Helical minibinder design against a Methylosinus GyrI-like protein

A tryptophan on a target helix, with a second tryptophan one turn away, marks this site on a GyrI-like domain-containing protein from an unclassified Methylosinus. The binder is an 80-residue minibinder with three helices. All structures and outcomes here are computed, so each verdict reflects a modelled interface and no laboratory measurement.

Target sequence: MNVEIVDLAPIRAHLLEHKGPVASIPETWAALWRWHMQAGLAGQALYPIGVSYGDPEADCGFRYCAGLVFPERVAASDDVTTADIPGGRYASYRHVGPYGGIAAAFQKLYGEWLPTSGHEPADRPALEIYRNTPCDAPPEGLITDLLVPVK

Starting binder sequence: MRENEREEYGERLELVMLAFYVLIRYIKYSDSRSRRRREVRRIIRKVVKRFFEYFAEESDSEKLIELIEEFFREIRKLMR

Predicted complex (target, then binder):
């Protein structure tokens, strides 16, 4: 597993918190897209970002948000809020492949890499940054950077 | 989640992201007349083909399919 330590600038994102079972997260993404289209912002988002709070291996306390990053602040709504994701040091793993493999890659990061890395987890959210799109690549060519916060 | 449930989840998210970017490309380039519209139609055809390849046998999420179909309906309106 090839992991790089990076320094990330703070990220301002517009987040929609997922409610319900993990399997329904794609519906939350669809709702965030609907918000994006209805707000008249079509084409202005820089990239999608997934934001995870809590321990992904714990059955409770885990929270997920679907997010969009824009070049400038945009108006929020009741359900889509502006958040400043803290900058700092992150362990970055480039996942190449179908999105269905992302959860397993996070499990390897937290369960295998982090315990032997000499790094300590920080109290910040984990991130999934979607670097390309399904319009441009087949599933085996999708690139998602997975970022685990470290001290 | 089991491995086949993760695979189905991944395919659904891939389709949601695909539909999203198809709509963005159409809107972002809609002031360009024929070339951008032909590009959007080509991408829509890919989305429909991939949707049927991935969901025809394994789709059990009626709500996700309805949202994607809504996106296709909006694209078709814009192309007319």
């Amino acid at each position: 597993m090839n992991v790089e330590i990076v320094d990330l600038a703070p990220i301002r994102a517009h987040l929609l918190e997922h409610k319900g079972p993990v399997a329904s997260i794609p519906e939350t993404w669809a709702a965030l897209w609907r918000w994006h289209m209805q707000a008249g912002l079509a084409g202005q988002a820089l990239y999608p970002i997934g934001v995870s709070y809590g321990d992904p291996e714990a059955d409770c306390g885990f929270r997920y948000c679907a997010g969009l990053v824009f070049p400038e602040r945009v108006a929020a709504s009741d359900d889509v809020t502006t958040a400043d994701i803290p900058g700092g040091r992150y362990a970055s793993y480039r996942h190449v492949g179908p999105y269905g493999g992302i959860a397993a890659a996070f499990q390897k990061l937290y369960g295998e890499w982090l315990p032997t890395s000499g790094h300590e987890p920080a109290d910040r959210p984990a991130l999934e940054i979607y670097r390309n799109t399904p319009c441009d690549a087949p599933p085996e060519g999708l690139i998602t950077d997975l970022l685990v916060p470290v001290k | 989640m089991r491995e086949n449930e993760r695979e189905e989840y991944g395919e659904r998210l891939e389709l949601v992201m695909l539909a999203f970017y198809v709509l963005i490309r159409y809107i972002k380039y809609s002031d360009s007349r024929s070339r951008r519209r032909r590009e959007v139609r080509r991408i829509i055809r890919k989305v429909v083909k991939r949707f049927f390849e991935y969901f025809a046998e394994e789709s059990d999420s009626e709500k996700l399919i309805e949202l994607i179909e809504e996106f296709f309906r909006e694209i078709r309106k814009l192309m007319r």

The target's Trp33 and Trp29 form a largely nonpolar surface with Pro48, Tyr99 and Tyr130. Around it lie Pro26, a loop containing Gly43 and Ala45, and another running through Pro134, Cys135 and Asp136. The binder lays its first helix across this surface. Every substitution is in the binder, and each mutant is built on and compared with the template, the best design so far, which is initially the starting sequence.

R6A+Y9F+A19G changes binder Tyr9, which rests on target Ala23, Ile25 and Pro26, along with Arg6 and Ala19, which only graze the target. The combination is predicted to be harmless, and the template stays. Phe9 keeps the same partners, suggesting that the ring makes these contacts without needing the hydroxyl. Gly19 has no steady contact, and binder Phe20 loses target His36.

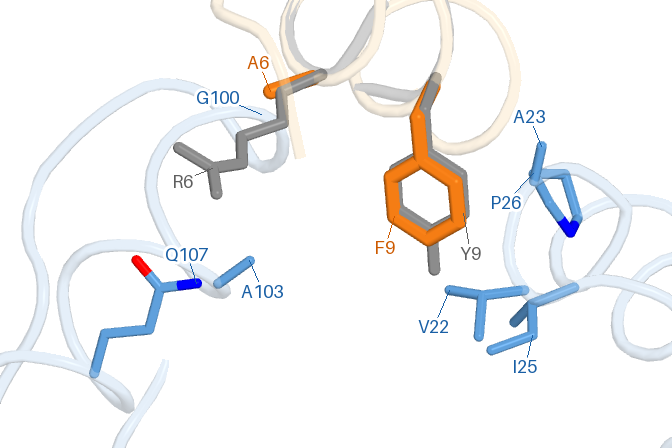
Y9F and R6A near target Ala23, Ile25, Pro26 and Gly100, with old side chains gray, new ones orange and target residues blue. Throughout, dashed lines are the polar contacts of just the one model drawn; the discussion ignores those that don't recur across predictions.

E14V+M17V+F20M alters the middle of the first helix. Binder Glu14 lies against target Tyr99 and Pro139 and hydrogen bonds to the Tyr99 backbone. Met17 reaches target Trp29, Trp33, Pro48, Tyr99, Tyr130 and Pro134, while Phe20 meets Trp33, His36 and Leu68. The mutant ranks far worse and cannot be placed reliably. Valine lacks methionine's reach and glutamate's hydrogen bonding, but any of the substitutions could be responsible.

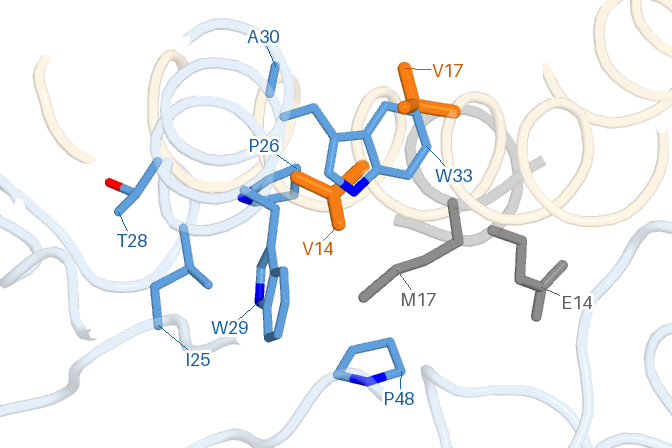
M17V and E14V laid onto the earlier design's pose, near target Trp29, Trp33 and Pro48.

R6H+R12M+M17I pairs a different replacement for binder Met17 with changes at the peripheral Arg6 and at Arg12, which leans on target Pro26. This is a much poorer predicted binder, with an uncertain position on the target. Isoleucine is hydrophobic too, but it branches close to the backbone and may not thread between the target's rings as methionine does.

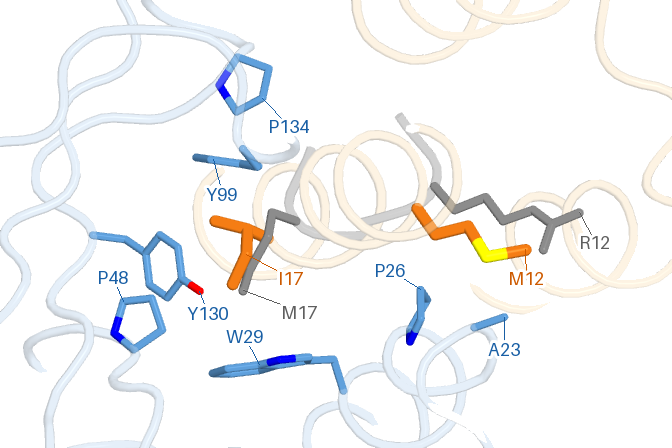
M17I and R12M with target Pro26, Trp29, Tyr99 and Tyr130.

In R6Q+L13M+F71H, the main contact residue is binder Leu13, which sits against target Pro26, Trp29 and Tyr99. Arg6 is marginal, and Phe71 has no steady target contact. The ranking is essentially unchanged, so the template is kept. Met13 touches the same residues, as one might expect of a flexible nonpolar chain of similar size, although binder Glu14 loses its hydrogen bond to Tyr99.

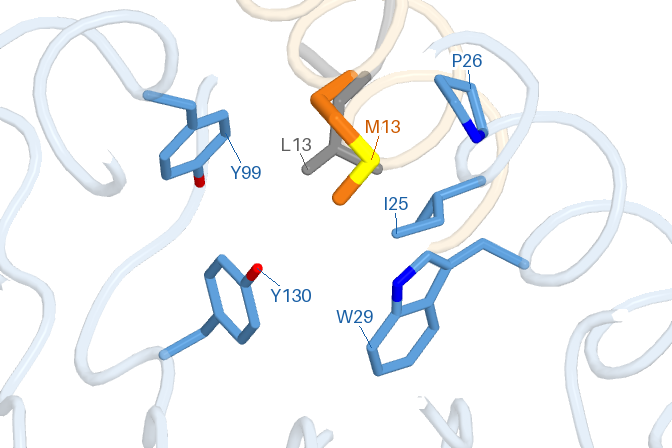
L13M among target Pro26, Trp29 and Tyr99.

R12Y+F20M+Y21H replaces binder Arg12 at target Pro26, Phe20 at Trp33, and Tyr21 at Pro48, Thr133 and Cys135. It comes out behind in the prediction, and no dependable arrangement of the complex emerges. Methionine lacks a flat aromatic face and histidine is smaller and more polar than tyrosine, so the pair may cover this nonpolar patch less well.

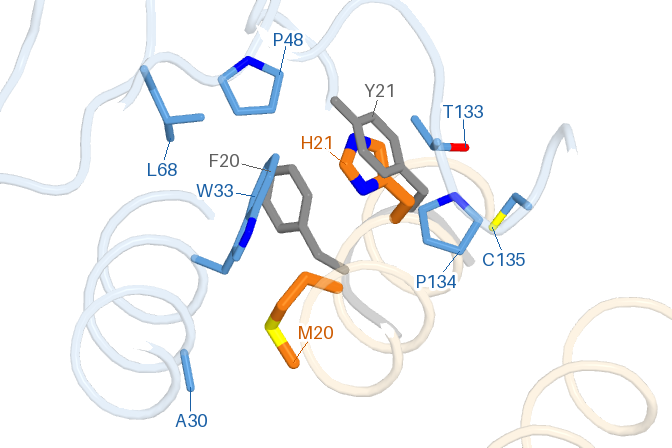
Y21H and F20M near target Trp33, Pro48, Leu68 and Thr133.

V22A+I27V+V48Y trims binder Val22, which brushes target Cys135, and Ile27, which touches Met37 and Ala42. It also enlarges Val48, a second-helix residue with no steady target contact. The mutant is a better predicted binder and becomes the template, carrying all three substitutions forward. Val27 now meets target Ala42 and Gly43, binder Leu13 gains Tyr130, and Ile24 gains Trp33. Tyr48 makes no steady contact with the target. The helix may have settled a little differently, but no single substitution can be credited.

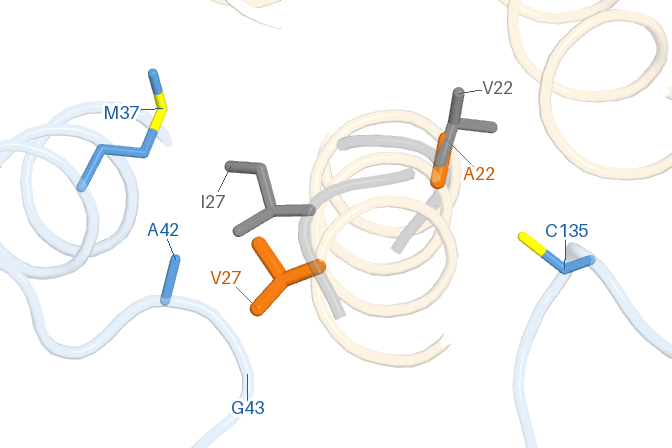
I27V and V22A with target Met37, Ala42, Gly43 and Cys135.

E14Y+M17I+F20Y acts on binder Glu14 beside target Tyr99 and Pro139, Met17 among Trp29, Tyr99 and Tyr130, and Phe20 on Trp33. It is predicted to be very harmful, leaving the binding geometry unresolved. M17I is shared with an earlier large loss and is a natural suspect, though a bulky ring at 14 or an added hydroxyl at 20 could also interfere.

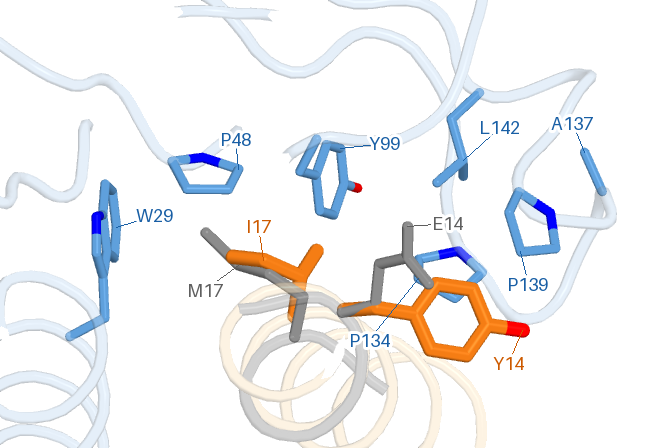
M17I and E14Y near target Trp29, Tyr99, Pro134 and Pro139.

Y9Q+R12I+I24D changes binder Tyr9 and Arg12, both on target Pro26, and Ile24, which touches Trp33 and Gly43. It finishes about level in the prediction and is not carried forward. Gln9 hydrogen bonds to the backbone of target Val22, Ile12 stays on Pro26, and Asp24 hydrogen bonds to the Gly43 backbone. These polar contacts may offset lost packing, including that of binder Leu13 on target Tyr130.

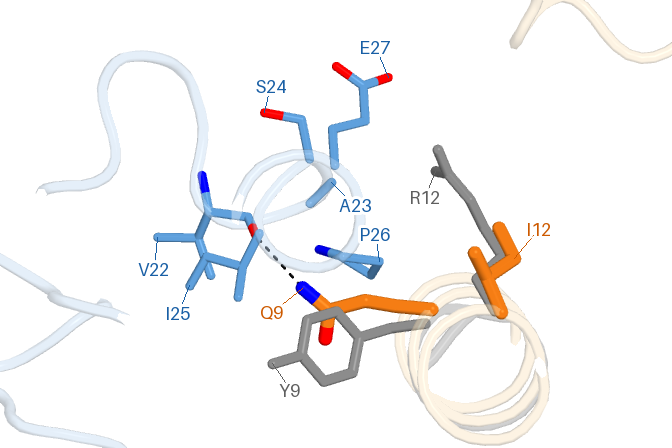
Y9Q and R12I beside target Val22, Ala23 and Pro26.

L18I+K46L+E74M involves binder Leu18, which covers target Pro134 and Cys135, Lys46, which only skims Pro134, and Glu74, which has no steady contact. The mutant ranks worse. Ile18 keeps both partners, while Leu46 and Met74 make no lasting contact. The contacts do not explain the decline well, although isoleucine's different branching might fit the loop less closely.

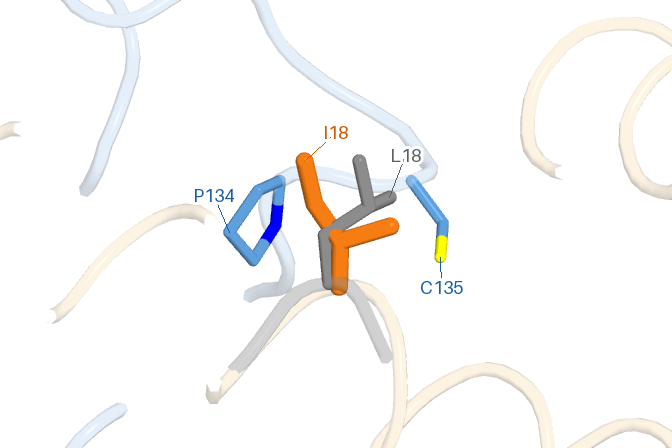
L18I against target Pro134 and Cys135.

L13M+L18V+I24Y replaces binder Leu13 near target Trp29 and Tyr130, Leu18 on Pro134 and Cys135, and Ile24 between Trp33 and Gly43. It falls far behind in the prediction and has no trustworthy placement. Since L13M was tolerated on the earlier template, the likelier causes are a valine too short for its loop or a tyrosine crowding target Gly43.

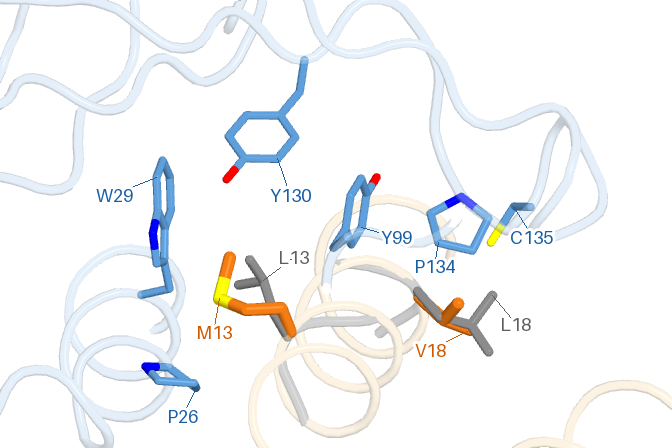
L13M and L18V with target Trp29, Tyr130, Pro134 and Cys135.

M1E+Y21F+L67K removes the hydroxyl from binder Tyr21, which lies on target Pro48 and Thr133. It also puts charges at Met1 and Leu67, which touch target Ala23 and Ala30 respectively. The result is a poorer predicted binder. Phe21 keeps its partners and adds Trp33, but Glu1 and Lys67 have no steady contacts, and binder Leu13 loses target Tyr130. Lost peripheral packing is plausible, though the missing hydroxyl cannot be excluded.

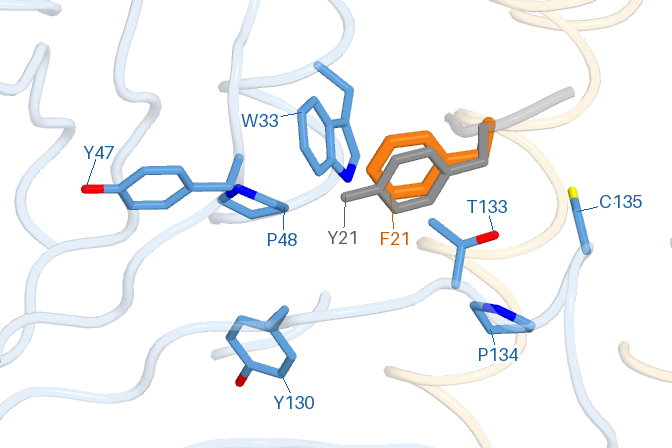
Y21F near target Trp33, Pro48 and Thr133.

K28F+K63G+E74D changes residues at the margins: binder Lys28 grazes target Gly43, Lys63 grazes Glu27, and Glu74 has no steady partner. The mutant ranks much worse, and the model cannot position it with confidence. Such slight contacts do not account for this. Glycine and aspartate both favor helices less than the residues they replace, so the binder's third helix may be weakened.

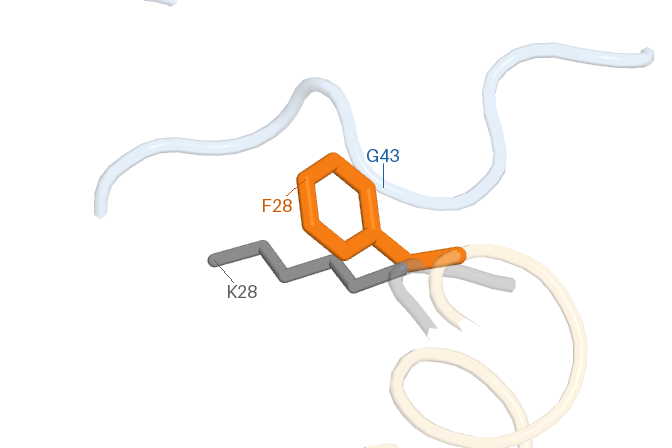
K28F next to target Gly43.

L13Y+M17E+L18A alters binder Leu13 and Met17, which share target Trp29, Tyr99 and Tyr130, and Leu18 on the Pro134 loop. The predicted effect is severely harmful, and the docking is uncertain. Glutamate would put a charge in nonpolar surroundings, tyrosine may be too large, and alanine would leave the loop less covered.

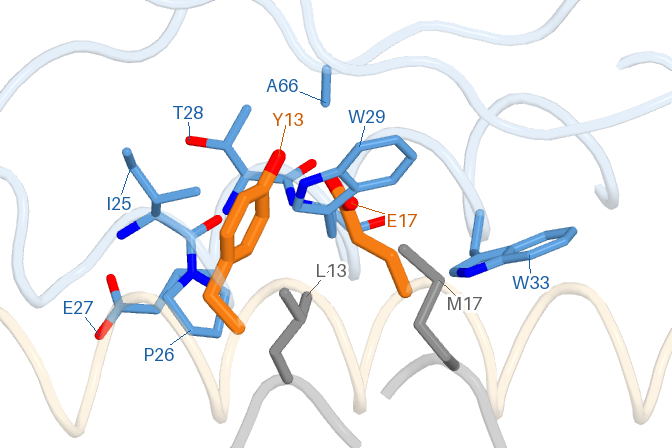
M17E and L13Y laid onto the earlier design's pose, near target Pro26, Trp29 and Trp33.

M17W+S61T+L67I enlarges binder Met17 within the target's aromatic cluster. It also changes Ser61, which hydrogen bonds to target Glu27, and Leu67 on Ala30. This mutant is a far poorer predicted binder, without a well-defined complex. A rigid indole may not fit a space that suits a slender chain, though the other two substitutions could contribute.

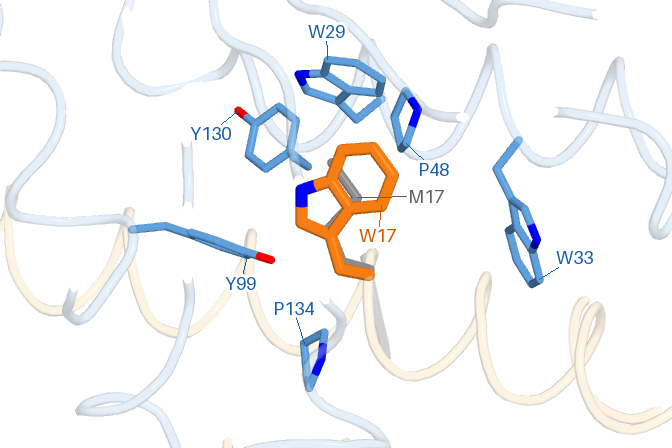
M17W among target Trp29, Trp33, Tyr99 and Tyr130.

R6D+I24Q+S34G changes binder Arg6, in glancing contact with target Gly100 and Ala103, Ile24, against Trp33 and Gly43, and Ser34, a loop residue with no steady contact. It comes out far ahead in the prediction, and all three substitutions enter the template. Gln24 hydrogen bonds to the backbones of target Gly43 and Ala45. Binder Val16 gains packing on Trp33 and a hydrogen bond to it from its own backbone, and Phe20 gains Ala45.

Glutamine is longer than the aspartate tried at 24, and its amide can both donate and accept hydrogen bonds, which may let it bridge the target loop. Asp6 remains marginal and Gly34 makes no steady contact, so I24Q is the most visible explanation, but it is not tested alone.

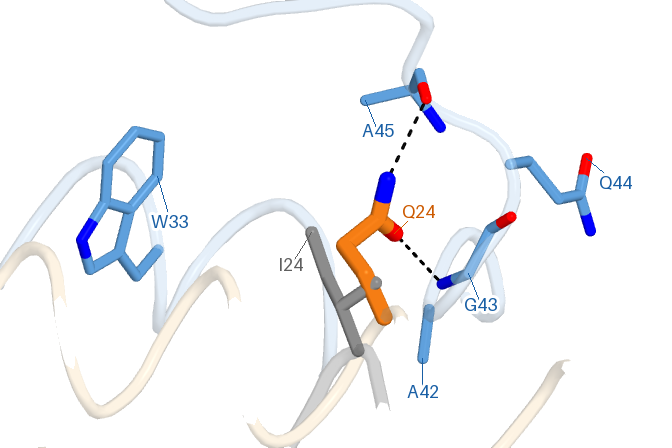
I24Q beside target Trp33, Gly43 and Ala45.

E3K+M17Q+R25K replaces binder Glu3, which has no steady contact, Met17 in the aromatic cluster, and Arg25, which forms a salt bridge with target Asp136. The mutant ranks far worse. Gln17 keeps target Trp33, Tyr99 and Pro134 but loses Trp29 and Tyr130, and Lys25 makes no bridge. Binder Val16 loses its hydrogen bond, and Phe20 leaves target Ala45 and Pro48. Glutamine is close to methionine in length, so its polarity may be the problem.

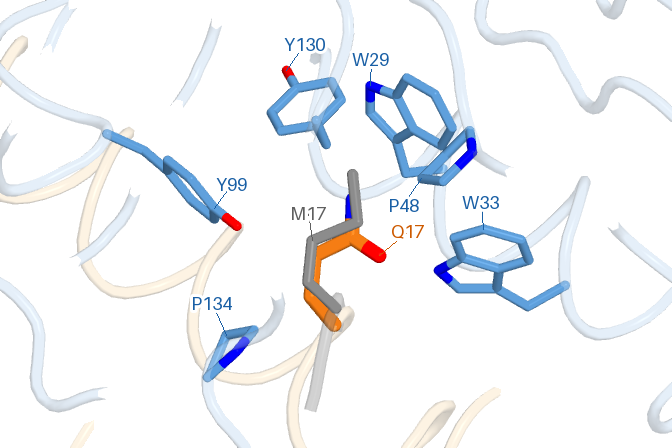
M17Q with target Trp29, Trp33, Tyr99, Tyr130 and Pro134.

Y9R+M17Q+R25K combines the same changes at binder Met17 and Arg25 with one at Tyr9, on target Ala23, Ile25 and Pro26. It too lands far behind in the prediction. Arg9 trades target Ile25 for Val22, Gln17 retains only Pro134, and binder Val16 separates from Trp33. Here Lys25 does keep the salt bridge to Asp136, which points toward lost packing at 17 as the common cause.

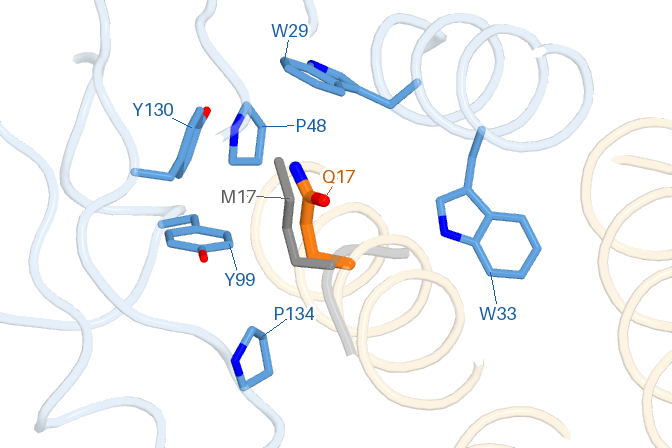
M17Q near target Trp29, Trp33 and Pro134.

E14R+F20R+R42E changes binder Glu14 at target Tyr99 and Pro139, Phe20, now spanning Trp33, His36, Ala45, Pro48 and Leu68, and Arg42, which brushes Cys135. It is predicted to be strongly harmful. Arg14 swaps Pro139 for Pro134, Glu42 has no steady contact, and Arg20 holds only Trp33. Binder Gln24 also loses its hydrogen bonds to the target loop. A charged chain probably fills the Phe20 pocket poorly and may disturb the neighboring turn of helix.

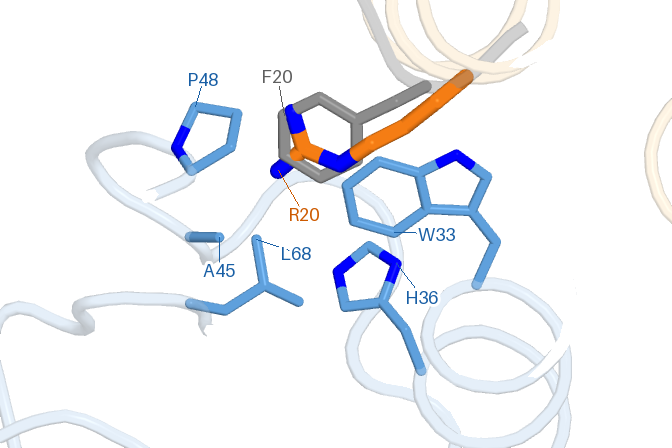
F20R with target Trp33, His36, Ala45, Pro48 and Leu68.

G10V+F20M+E70I adds bulk at binder Gly10, which just meets target Tyr99 and Gly100, and replaces Phe20 in its pocket and Glu70 on Met37. The mutant is a much poorer predicted binder, and its placement is unreliable. Every mutant containing F20M ranks worse, consistent with a need for the ring, but valine at 10 might also push the helix off the target.

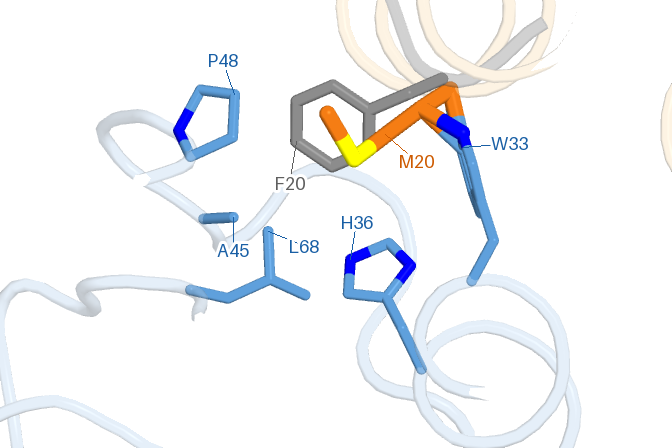
F20M near target Trp33, His36, Pro48 and Leu68.

The best design overall is the template carrying V22A+I27V+V48Y and R6D+I24Q+S34G. It ranks far better than the start, and its predicted interface is confident.

Final binder sequence: MRENEDEEYGERLELVMLAFYALQRYVKYSDSRGRRRREVRRIIRKVYKRFFEYFAEESDSEKLIELIEEFFREIRKLMR

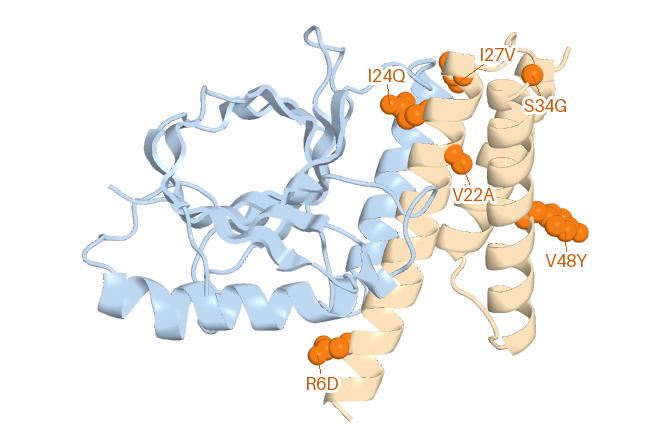
The whole final complex, with the target pale blue, the binder pale orange and side chains that differ from the start shown as orange spheres.

The predictions favor a helix with a nonpolar center and polar contacts toward its edges. Binder Met17 belongs among target Trp29, Trp33, Tyr99 and Tyr130, and Phe20 in the pocket of Trp33, His36, Pro48 and Leu68. Every mutant altering either ranks worse, although always alongside other substitutions. Around them, the favored arrangement has leucine or methionine at 13, Val16 on the tryptophans, Leu18 on Pro134 and Cys135, and Tyr21 on Pro48 and Thr133.

At the edges, the best model uses binder Gln24 to hydrogen bond to the target's Gly43 and Ala45 backbone, Glu14 against Tyr99, and Arg25 paired with Asp136. The third helix adds Leu67 on target Ala30 and Trp33, and Glu66 paired with Arg34. Binder positions 6, 9 and 12 appear the most tolerant. The predictions argue against branched, bulky or polar replacements at 17, against methionine, tyrosine or arginine at 20, and against shortening or rebranching Leu18. They also advise caution with helix-weakening residues, even where the target is hardly touched.